Side-chain choices for a nanobody against an EthD domain protein

A methionine on one of the target's strands lies at the center of this binding site, offering a flexible nonpolar side chain and a backbone open to hydrogen bonding. Beside it, a helical stretch adds more methionine and valine surface, bordered by polar residues. The target is an EthD domain-containing protein from Pseudomonadota, and the binder is a nanobody.

Target sequence: MPVSLQVAYPTRDDTTFDYDYYLTTHMGLVAEHMGPHIQNTVVTKGLAGGPDTPPPFHAIATIVFADQNAMNAAMKASGPVVSDIPNFYNSAPQMLIGEVVG

Starting nanobody: EVQLVESGGGLVQPGGSLRLSCAASGFTINFLYIIGWVRRAPGKGEELVARLDIYSGYTSYADSVKGRFTISADISKNTAYLQMNSLRVEDTAVYYCAKYDWYLLGSESEFDYWGQGTLVTVSS

This is the structural model for those sequences.
């Protein structure tokens, strides 16, 4: 049964997000360390959160794994990926670990 | 390979203080993990004395040590700590650093890796 990790980067008054670094260097680390276990990845850049409302997140990454074992293996290898977050985002990300139901 | 190496134990008088260290290797202490300190006194079972959830920042303590012990981590040194103040004879135990990979779905909510332990003896 497929499972997913979603990593969201909330927008707050003083947050910054380096999209170029994220899409090149950081995603390179994801591919290198977690890639062998990943089934699919979708990364979304926040555009809006409603009328006259800035996006509530700079970005959201969704990573799909074939099963729990694949996700567990990827997460165990993710140390260099997690340690790289301060190089592009100056706050704490939010995580959702889920089951793919649709 | 994952290792947790405890240090800082020893003999101390009641009312004294000790700081235990837990050096991690083979993984990086970060928000994927919960770090705990568990103690085992002679003839007693295991007691989780302190728990640090790095993701949320919340800490919790056993009632027996609350107000006297403080768990912390220095991510830059890949090390967790247990500051033990106002020590009592009943705190005498082997203290283990432990980790829990909270992201592992389908497993029990139990610490899944432990260090070798460090002995703390509180005696006059």
């Amino acid at each position: 049964m497929p499972v997913s990790l979603q990593v969201a980067y909330p927008t707050r008054d003083d947050t910054t997000f380096d999209y170029d670094y994220y899409l090149t260097t950081h995603m390179g680390l994801v591919a290198e360390h977690m890639g062998p276990h990943i089934q699919n990845t979708v990364v979304t850049k926040g555009l809006a959160g409603g009328p006259d409302t800035p996006p509530p997140f700079h970005a959201i990454a969704t990573i799909v794994f074939a099963d729990q074992n694949a996700m567990n293996a990827a997460m165990k290898a993710s140390g260099p990926v997690v340690s790289d977050i301060p190089n592009f985002y100056n706050s704490a990300p939010q995580m959702l670990i889920g089951e793919v139901v649709g | 390979e994952v290792q947790l190496v405890e240090s800082g134990g020893g003999l101390v008088q009641p009312g004294g203080s000790l700081r235990l260290s837990c050096a991690a290797s083979g993984f990086t202490i970060n928000f994927l993990y919960i770090i705990g300190w568990v103690r085992r006194a002679p003839g007693k079972g295991e007691e989780l004395v302190a728990r640090l959830d790095i993701y949320s920042g919340y800490t919790s303590y056993a009632d027996s040590v609350k107000g006297r012990f403080t768990i912390s981590a220095d991510i830059s040194k890949n090390t967790a700590y247990l500051q033990m103040n106002s020590l009592r004879v009943e705190d005498t135990a082997v203290y283990y650093c432990a980790k829990y990979d909270w992201y592992l779905l389908g497993s029990e909510s139990e610490f899944d890796y432990w260090g070798q332990g460090t002995l703390v003896t509180v005696s006059s």

All structures here are modeled, and every statement about binding is a prediction drawn from them rather than a measurement. Residues are numbered sequentially along each chain, not by an antibody scheme.

At the start, the binder's CDR1 loop lies against target Val82 and its surroundings, CDR2 meets target Met95, and CDR3 spans the strand and the helical stretch. Every edit is on the binder, and each mutant is compared with the baseline, the best design so far.

The first mutant carries Trp102→Leu and Leu105→Tyr in CDR3. Trp102 rests on target Met95 and Ile97, and Leu105 on target Gln68, Met71 and Ile97. Predicted affinity decreases sharply, and no reliable pose emerges. Leucine may cover too little of the strand, or tyrosine may crowd its neighbors, but the two effects cannot be separated.

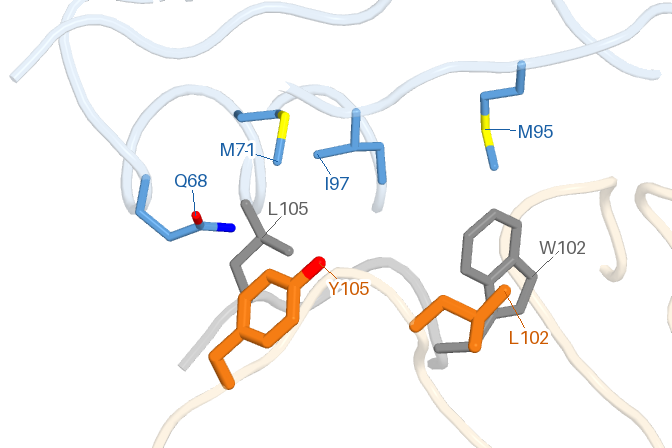
Trp102→Leu and Leu105→Tyr, with old side chains in gray, new ones in orange, and target Gln68, Met71, Met95 and Ile97 in blue. The close-ups each come from a single predicted structure, whose polar contacts are dashed; a bond that most other predictions lack is treated as absent in the text.

Next, Leu32→Asp in CDR1 is paired with Leu104→Val in CDR3. Leu32 sits among target Met75, Val82 and Met95, while Leu104 leans on target Asn72 and Lys76. This mutant is predicted to bind far worse and cannot be placed with confidence. Burying a carboxylate among nonpolar side chains is costly, which makes aspartate the likelier cause.

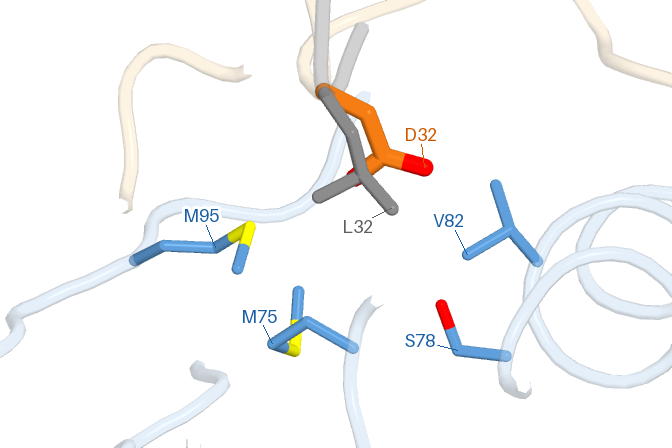
Leu32→Asp beside target Met75, Ser78, Val82 and Met95.

Leu32→Tyr and Leu104→Phe replace the same leucines, one in the nonpolar patch and one on the helix, with rings. The pair is computed to be strongly unfavorable, leaving the pose uncertain. The space around binder position 32 may be too tight for tyrosine, although phenylalanine could also fit poorly.

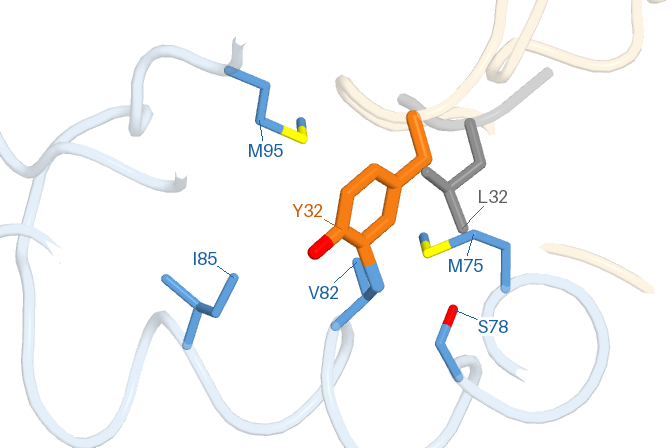
Leu32→Tyr with target Met75, Ser78, Val82, Ile85 and Met95.

Another mutant combines Ile54→Leu in CDR2 with Gly106→Asp in CDR3. Ile54 has no lasting contact with the target, and Gly106 only grazes target Gln68. Predicted affinity increases, and both edits enter the baseline. Neither new residue touches the target steadily, and binder Leu104 loses its contact with target Lys76, so the contacts do not explain the gain. Replacing a flexible glycine could help settle the loop.

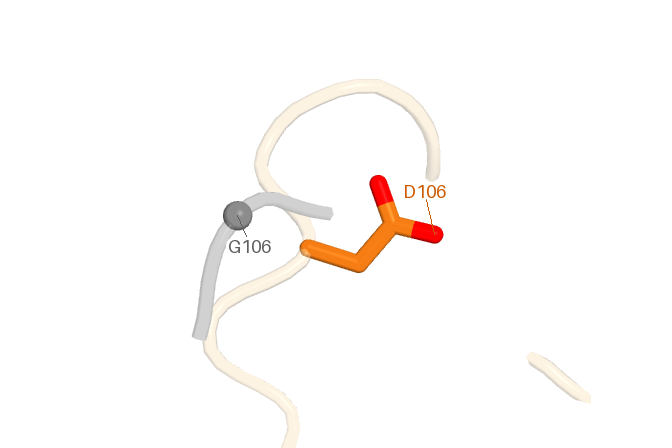
Gly106→Asp, with the old binder laid onto the new pose and no target residue near enough to draw.

Tyr55→Glu and Leu104→Asp introduce two acids. Tyr55, in CDR2, lies along target Gln94 and Met95 and hydrogen bonds to the Met95 backbone, while Leu104 now rests on target Asn72. The mutant is predicted to bind much worse, with no dependable pose. Both edits exchange packing surface for a charge that probably prefers to stay in water.

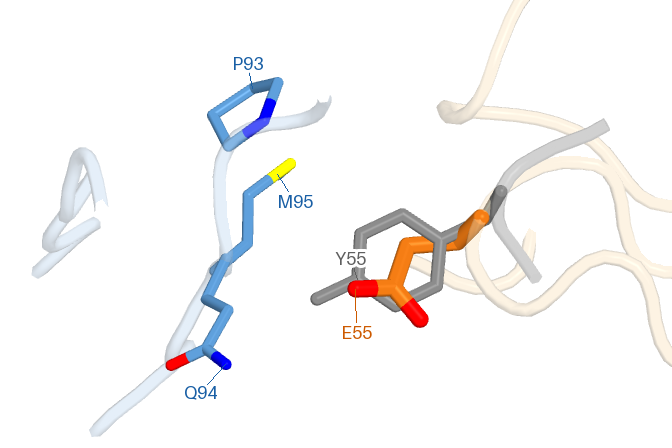
Tyr55→Glu next to target Pro93, Gln94 and Met95.

In CDR3, Tyr103→Leu removes a ring and Leu105→Phe adds one. In this baseline, Tyr103 contacts target Met75 and Leu105 contacts target Ile97. A large decrease in predicted affinity follows, and the complex is poorly defined. Both replacements are hydrophobic, which suggests that this loop needs the proper shape as well as nonpolar character.

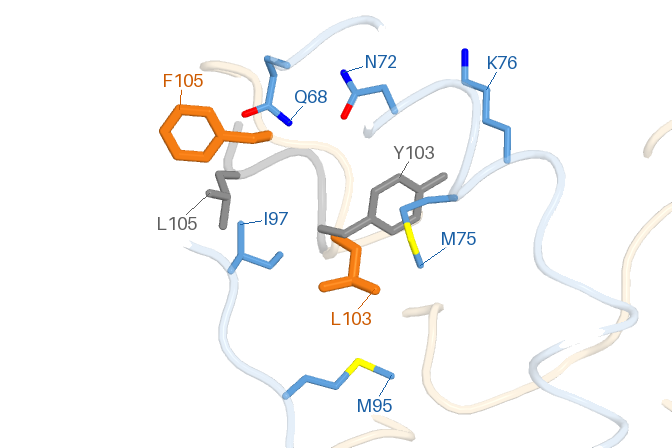
Tyr103→Leu and Leu105→Phe, with target residues including Gln68, Met75 and Ile97.

In CDR1, Thr28→Leu comes with Asn30→Val. Thr28 brushes target Gly79 and Ser83, and Asn30 sits against target Val82. The pair is computed to be unfavorable. Leu28 now settles on Gly79 and Val30 keeps the Val82 contact, so the contacts give no clear reason. Small polar residues may simply suit this edge of the site better.

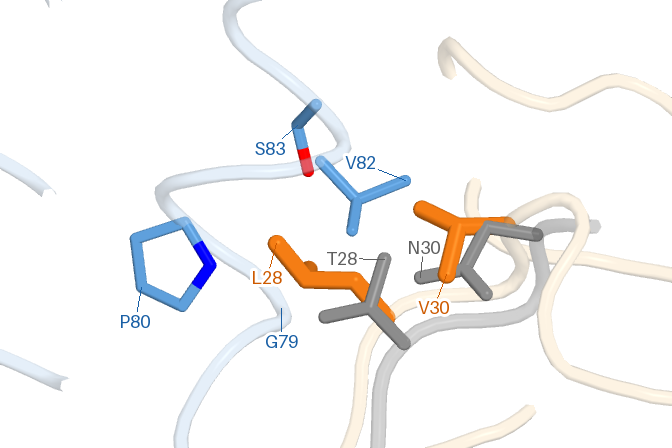
Thr28→Leu and Asn30→Val near target Gly79, Pro80, Val82 and Ser83.

Leu32→Ile shifts a branch in the side chain that meets target Met75 and Met95, while Tyr55→Phe removes the hydroxyl from the ring on target Gln94 and Met95. Predicted affinity decreases greatly, and no trustworthy pose remains. Isoleucine may fit the patch badly, and phenylalanine presumably gives up the hydrogen bond to the target backbone. Either could contribute.

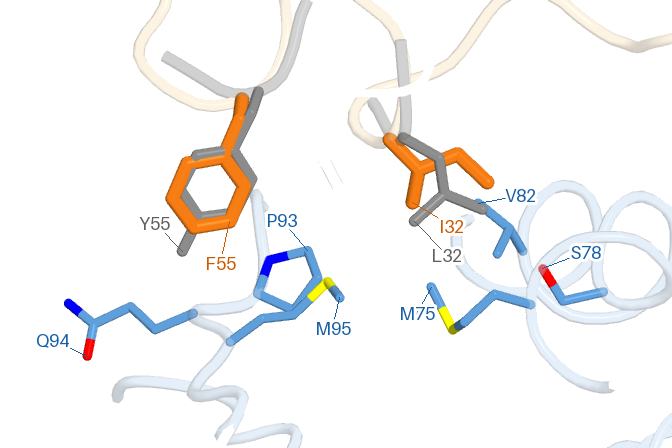
Leu32→Ile and Tyr55→Phe, with target residues including Met75, Val82, Gln94 and Met95.

Tyr55→Thr shortens that same CDR2 side chain on the strand, and Leu104→Ile reshapes the one against target Asn72. This mutant is predicted to bind worse. Thr55 makes no stable contact, and Ile104 only skims target Asn72 and Lys76, so lost packing and the lost hydrogen bond plausibly explain the decline. A pose survives without Tyr55, hinting that Leu32→Ile contributes to the previous mutant's larger loss.

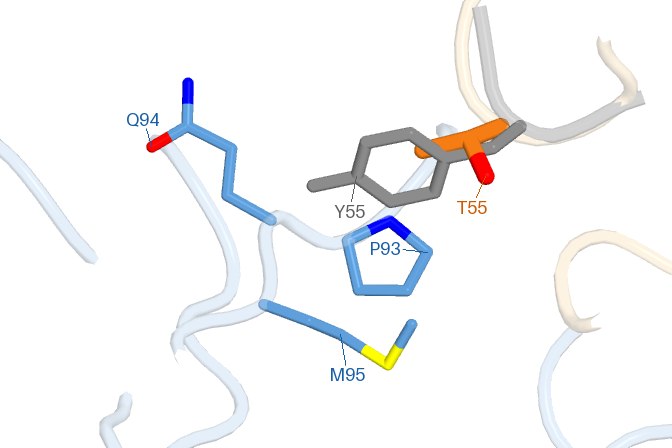
Tyr55→Thr beside target Pro93, Gln94 and Met95.

Trp102→Ser and Tyr103→Asp change the adjacent rings that cover target Met95, Ile97 and Met75. Together they are computed to be highly unfavorable, and the binder finds no clear placement. Small polar groups probably cannot replace broad aromatic surfaces over these nonpolar residues.

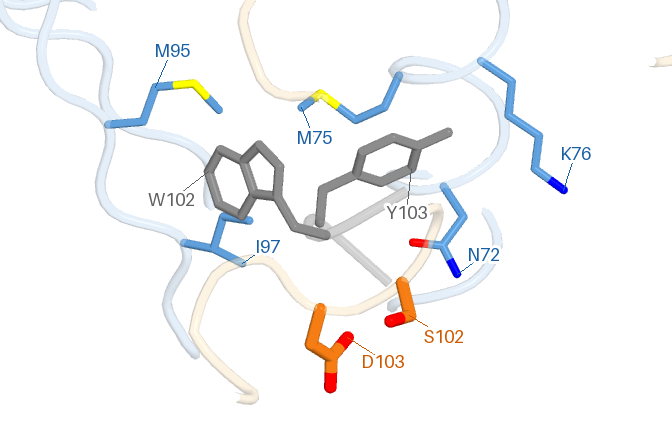
Trp102→Ser and Tyr103→Asp laid onto the baseline pose, with target Asn72, Met75, Lys76, Met95 and Ile97.

The next mutant joins Thr28→Gln, at the light contact with target Gly79 and Ser83, to Tyr103→Met, at the contact with target Met75. It is predicted to bind far worse, without a reliable pose. Since Thr28 is peripheral, the likelier explanation is that flexible methionine substitutes poorly for a flat, rigid ring.

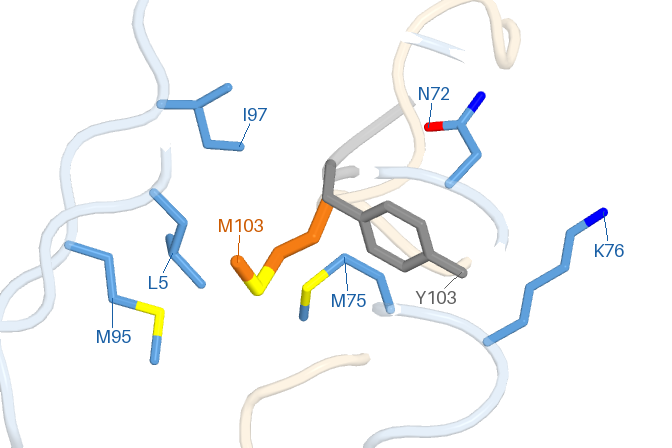
Tyr103→Met, with target residues including Asn72, Met75 and Lys76.

Thr28→Pro alters the same peripheral position, this time alongside Tyr55→Glu, which replaces the hydrogen bond partner of target Met95. Predicted affinity decreases steeply, and the pose is unresolved. Proline may distort CDR1. Both mutants with Glu55 also fare worse than the one with Thr55, suggesting a penalty for charge beside the strand, although each carries a second edit.

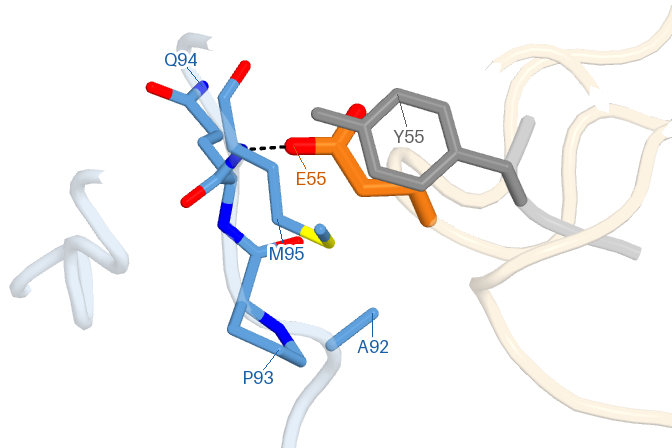
Tyr55→Glu along target Ala92, Pro93, Gln94 and Met95.

Phe31→Glu is tried with Leu104→His. Phe31, in CDR1, reaches target Val82, Ile85, Pro93 and Met95, and Leu104 touches target Asn72. The combination is computed to be very unfavorable and yields no convincing complex. A charge in the nonpolar surroundings of Phe31 is the probable difficulty, with the histidine's share unknown.

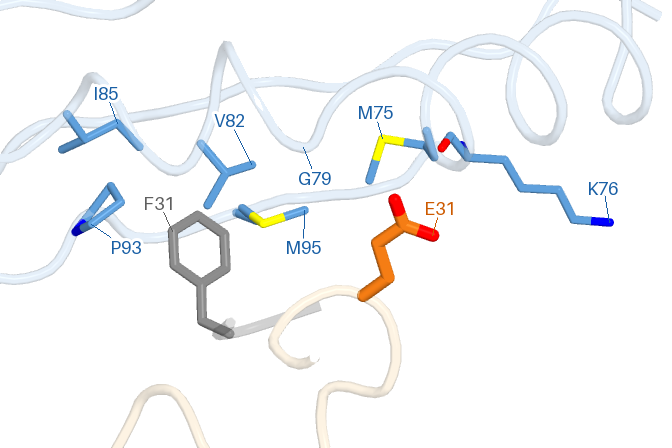
Phe31→Glu laid onto the baseline pose, with target residues including Val82, Ile85, Pro93 and Met95.

Phe31→Ile replaces the same ring between target Val82 and the strand, while Tyr100→Arg changes a CDR3 residue with no regular target contact. This mutant is predicted to bind better and becomes the baseline. Ile31 keeps only the Val82 contact, and Arg100 makes no steady one. Elsewhere, binder Tyr103 gains target Lys76 and binder Leu32 loses target Met75. A smaller nonpolar residue may let the loops reseat, or arginine may act indirectly, so neither edit can take sole credit.

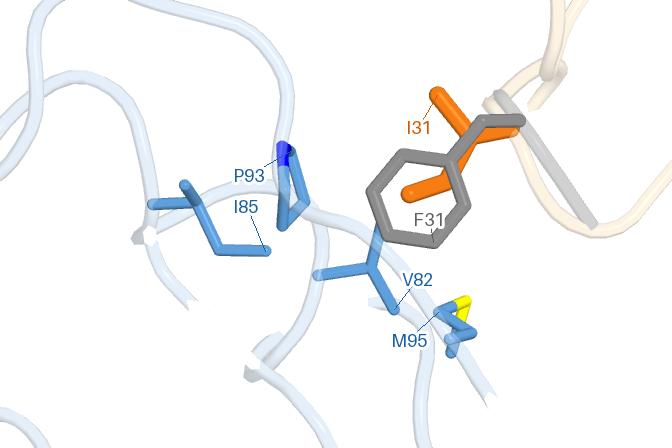
Phe31→Ile with target Val82, Ile85, Pro93 and Met95.

On this baseline, Asn30→Asp accompanies Tyr103→Ile. Asn30 touches target Val82, and Tyr103 now spreads across target Asn72, Met75 and Lys76. There is a large decrease in predicted affinity, with no settled pose. Isoleucine probably cannot span the helix as the ring does, and aspartate puts a charge beside a valine.

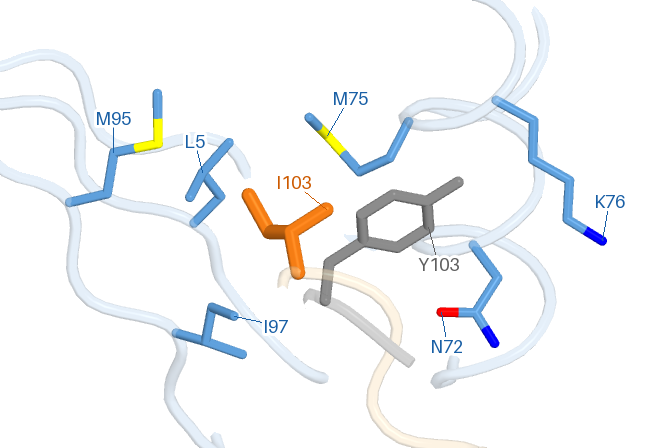
Tyr103→Ile, with target residues including Asn72, Met75 and Lys76.

Asn30→Leu and Trp102→Val put aliphatic side chains where asparagine meets target Val82 and tryptophan covers target Met95 and Ile97. The mutant is predicted to bind much worse, and its placement is uncertain. Valine, like leucine and serine at position 102, is much smaller than tryptophan, so lost coverage of the strand is a consistent explanation.

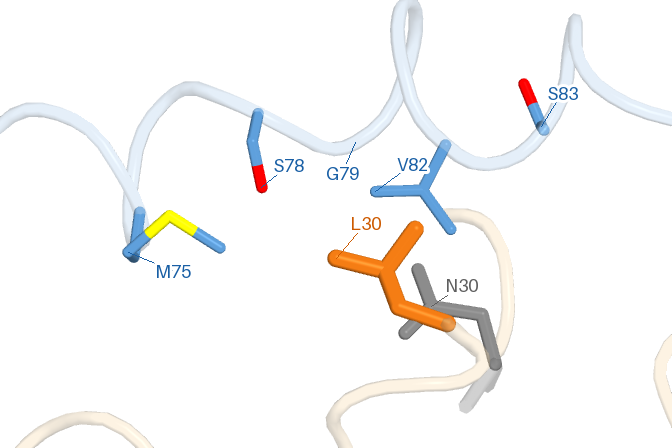
Asn30→Leu near target Met75, Ser78, Gly79, Val82 and Ser83.

Asn30→Asp, at the contact with target Val82, is also paired with Tyr103→Asn, which replaces the ring across target Asn72, Met75 and Lys76. These edits are computed to be strongly unfavorable, giving no credible pose. Asparagine can hydrogen bond but offers little packing surface, which again points toward the ring, though a cost from Asp30 cannot be excluded.

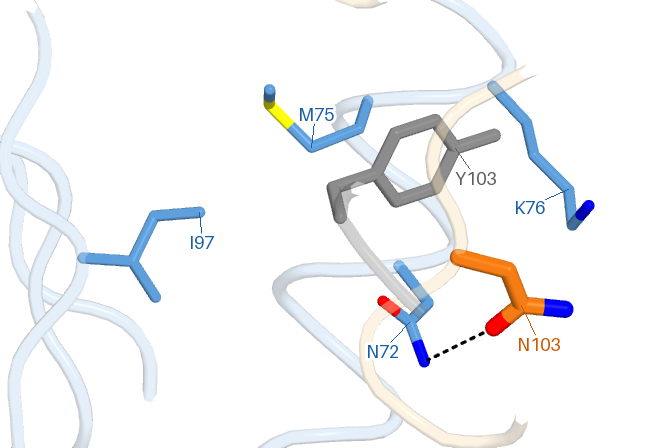
Tyr103→Asn beside target Asn72, Met75, Lys76 and Ile97.

The best design overall carries Phe31→Ile, Ile54→Leu, Tyr100→Arg and Gly106→Asp. It is predicted to bind far better than the start, and its modeled interface is moderately confident.

Final nanobody: EVQLVESGGGLVQPGGSLRLSCAASGFTINILYIIGWVRRAPGKGEELVARLDLYSGYTSYADSVKGRFTISADISKNTAYLQMNSLRVEDTAVYYCAKRDWYLLDSESEFDYWGQGTLVTVSS

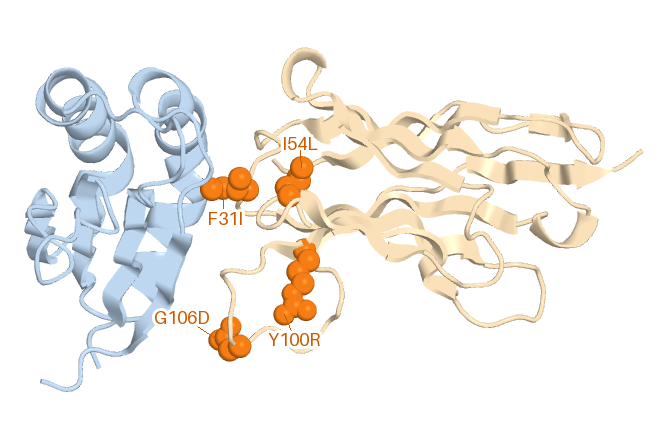
The whole final complex, with the target in pale blue, the binder in pale orange, and side chains that differ from the start as orange spheres.

Against this target, the predictions favor a closely fitted, largely nonpolar surface around target Met95. On the strand, they favor binder Trp102 over target Met95 and Ile97, and binder Tyr55 along target Gln94 with a hydrogen bond to the Met95 backbone. On the helix, they favor binder Tyr103 across target Asn72, Met75 and Lys76, with Leu104 beside it on Asn72. Around target Val82, the preferred binder residues are leucine at 32, a nonpolar side chain such as isoleucine at 31, and neutral, polar asparagine at 30.

Because the edits come in pairs, these preferences are inferences. They argue against acids at the packing positions, against replacing the rings at binder positions 55, 102 and 103, and against assuming that one hydrophobic shape can stand in for another. In the favored design, the added charges sit at binder positions 100 and 106, outside the steady contacts with the target.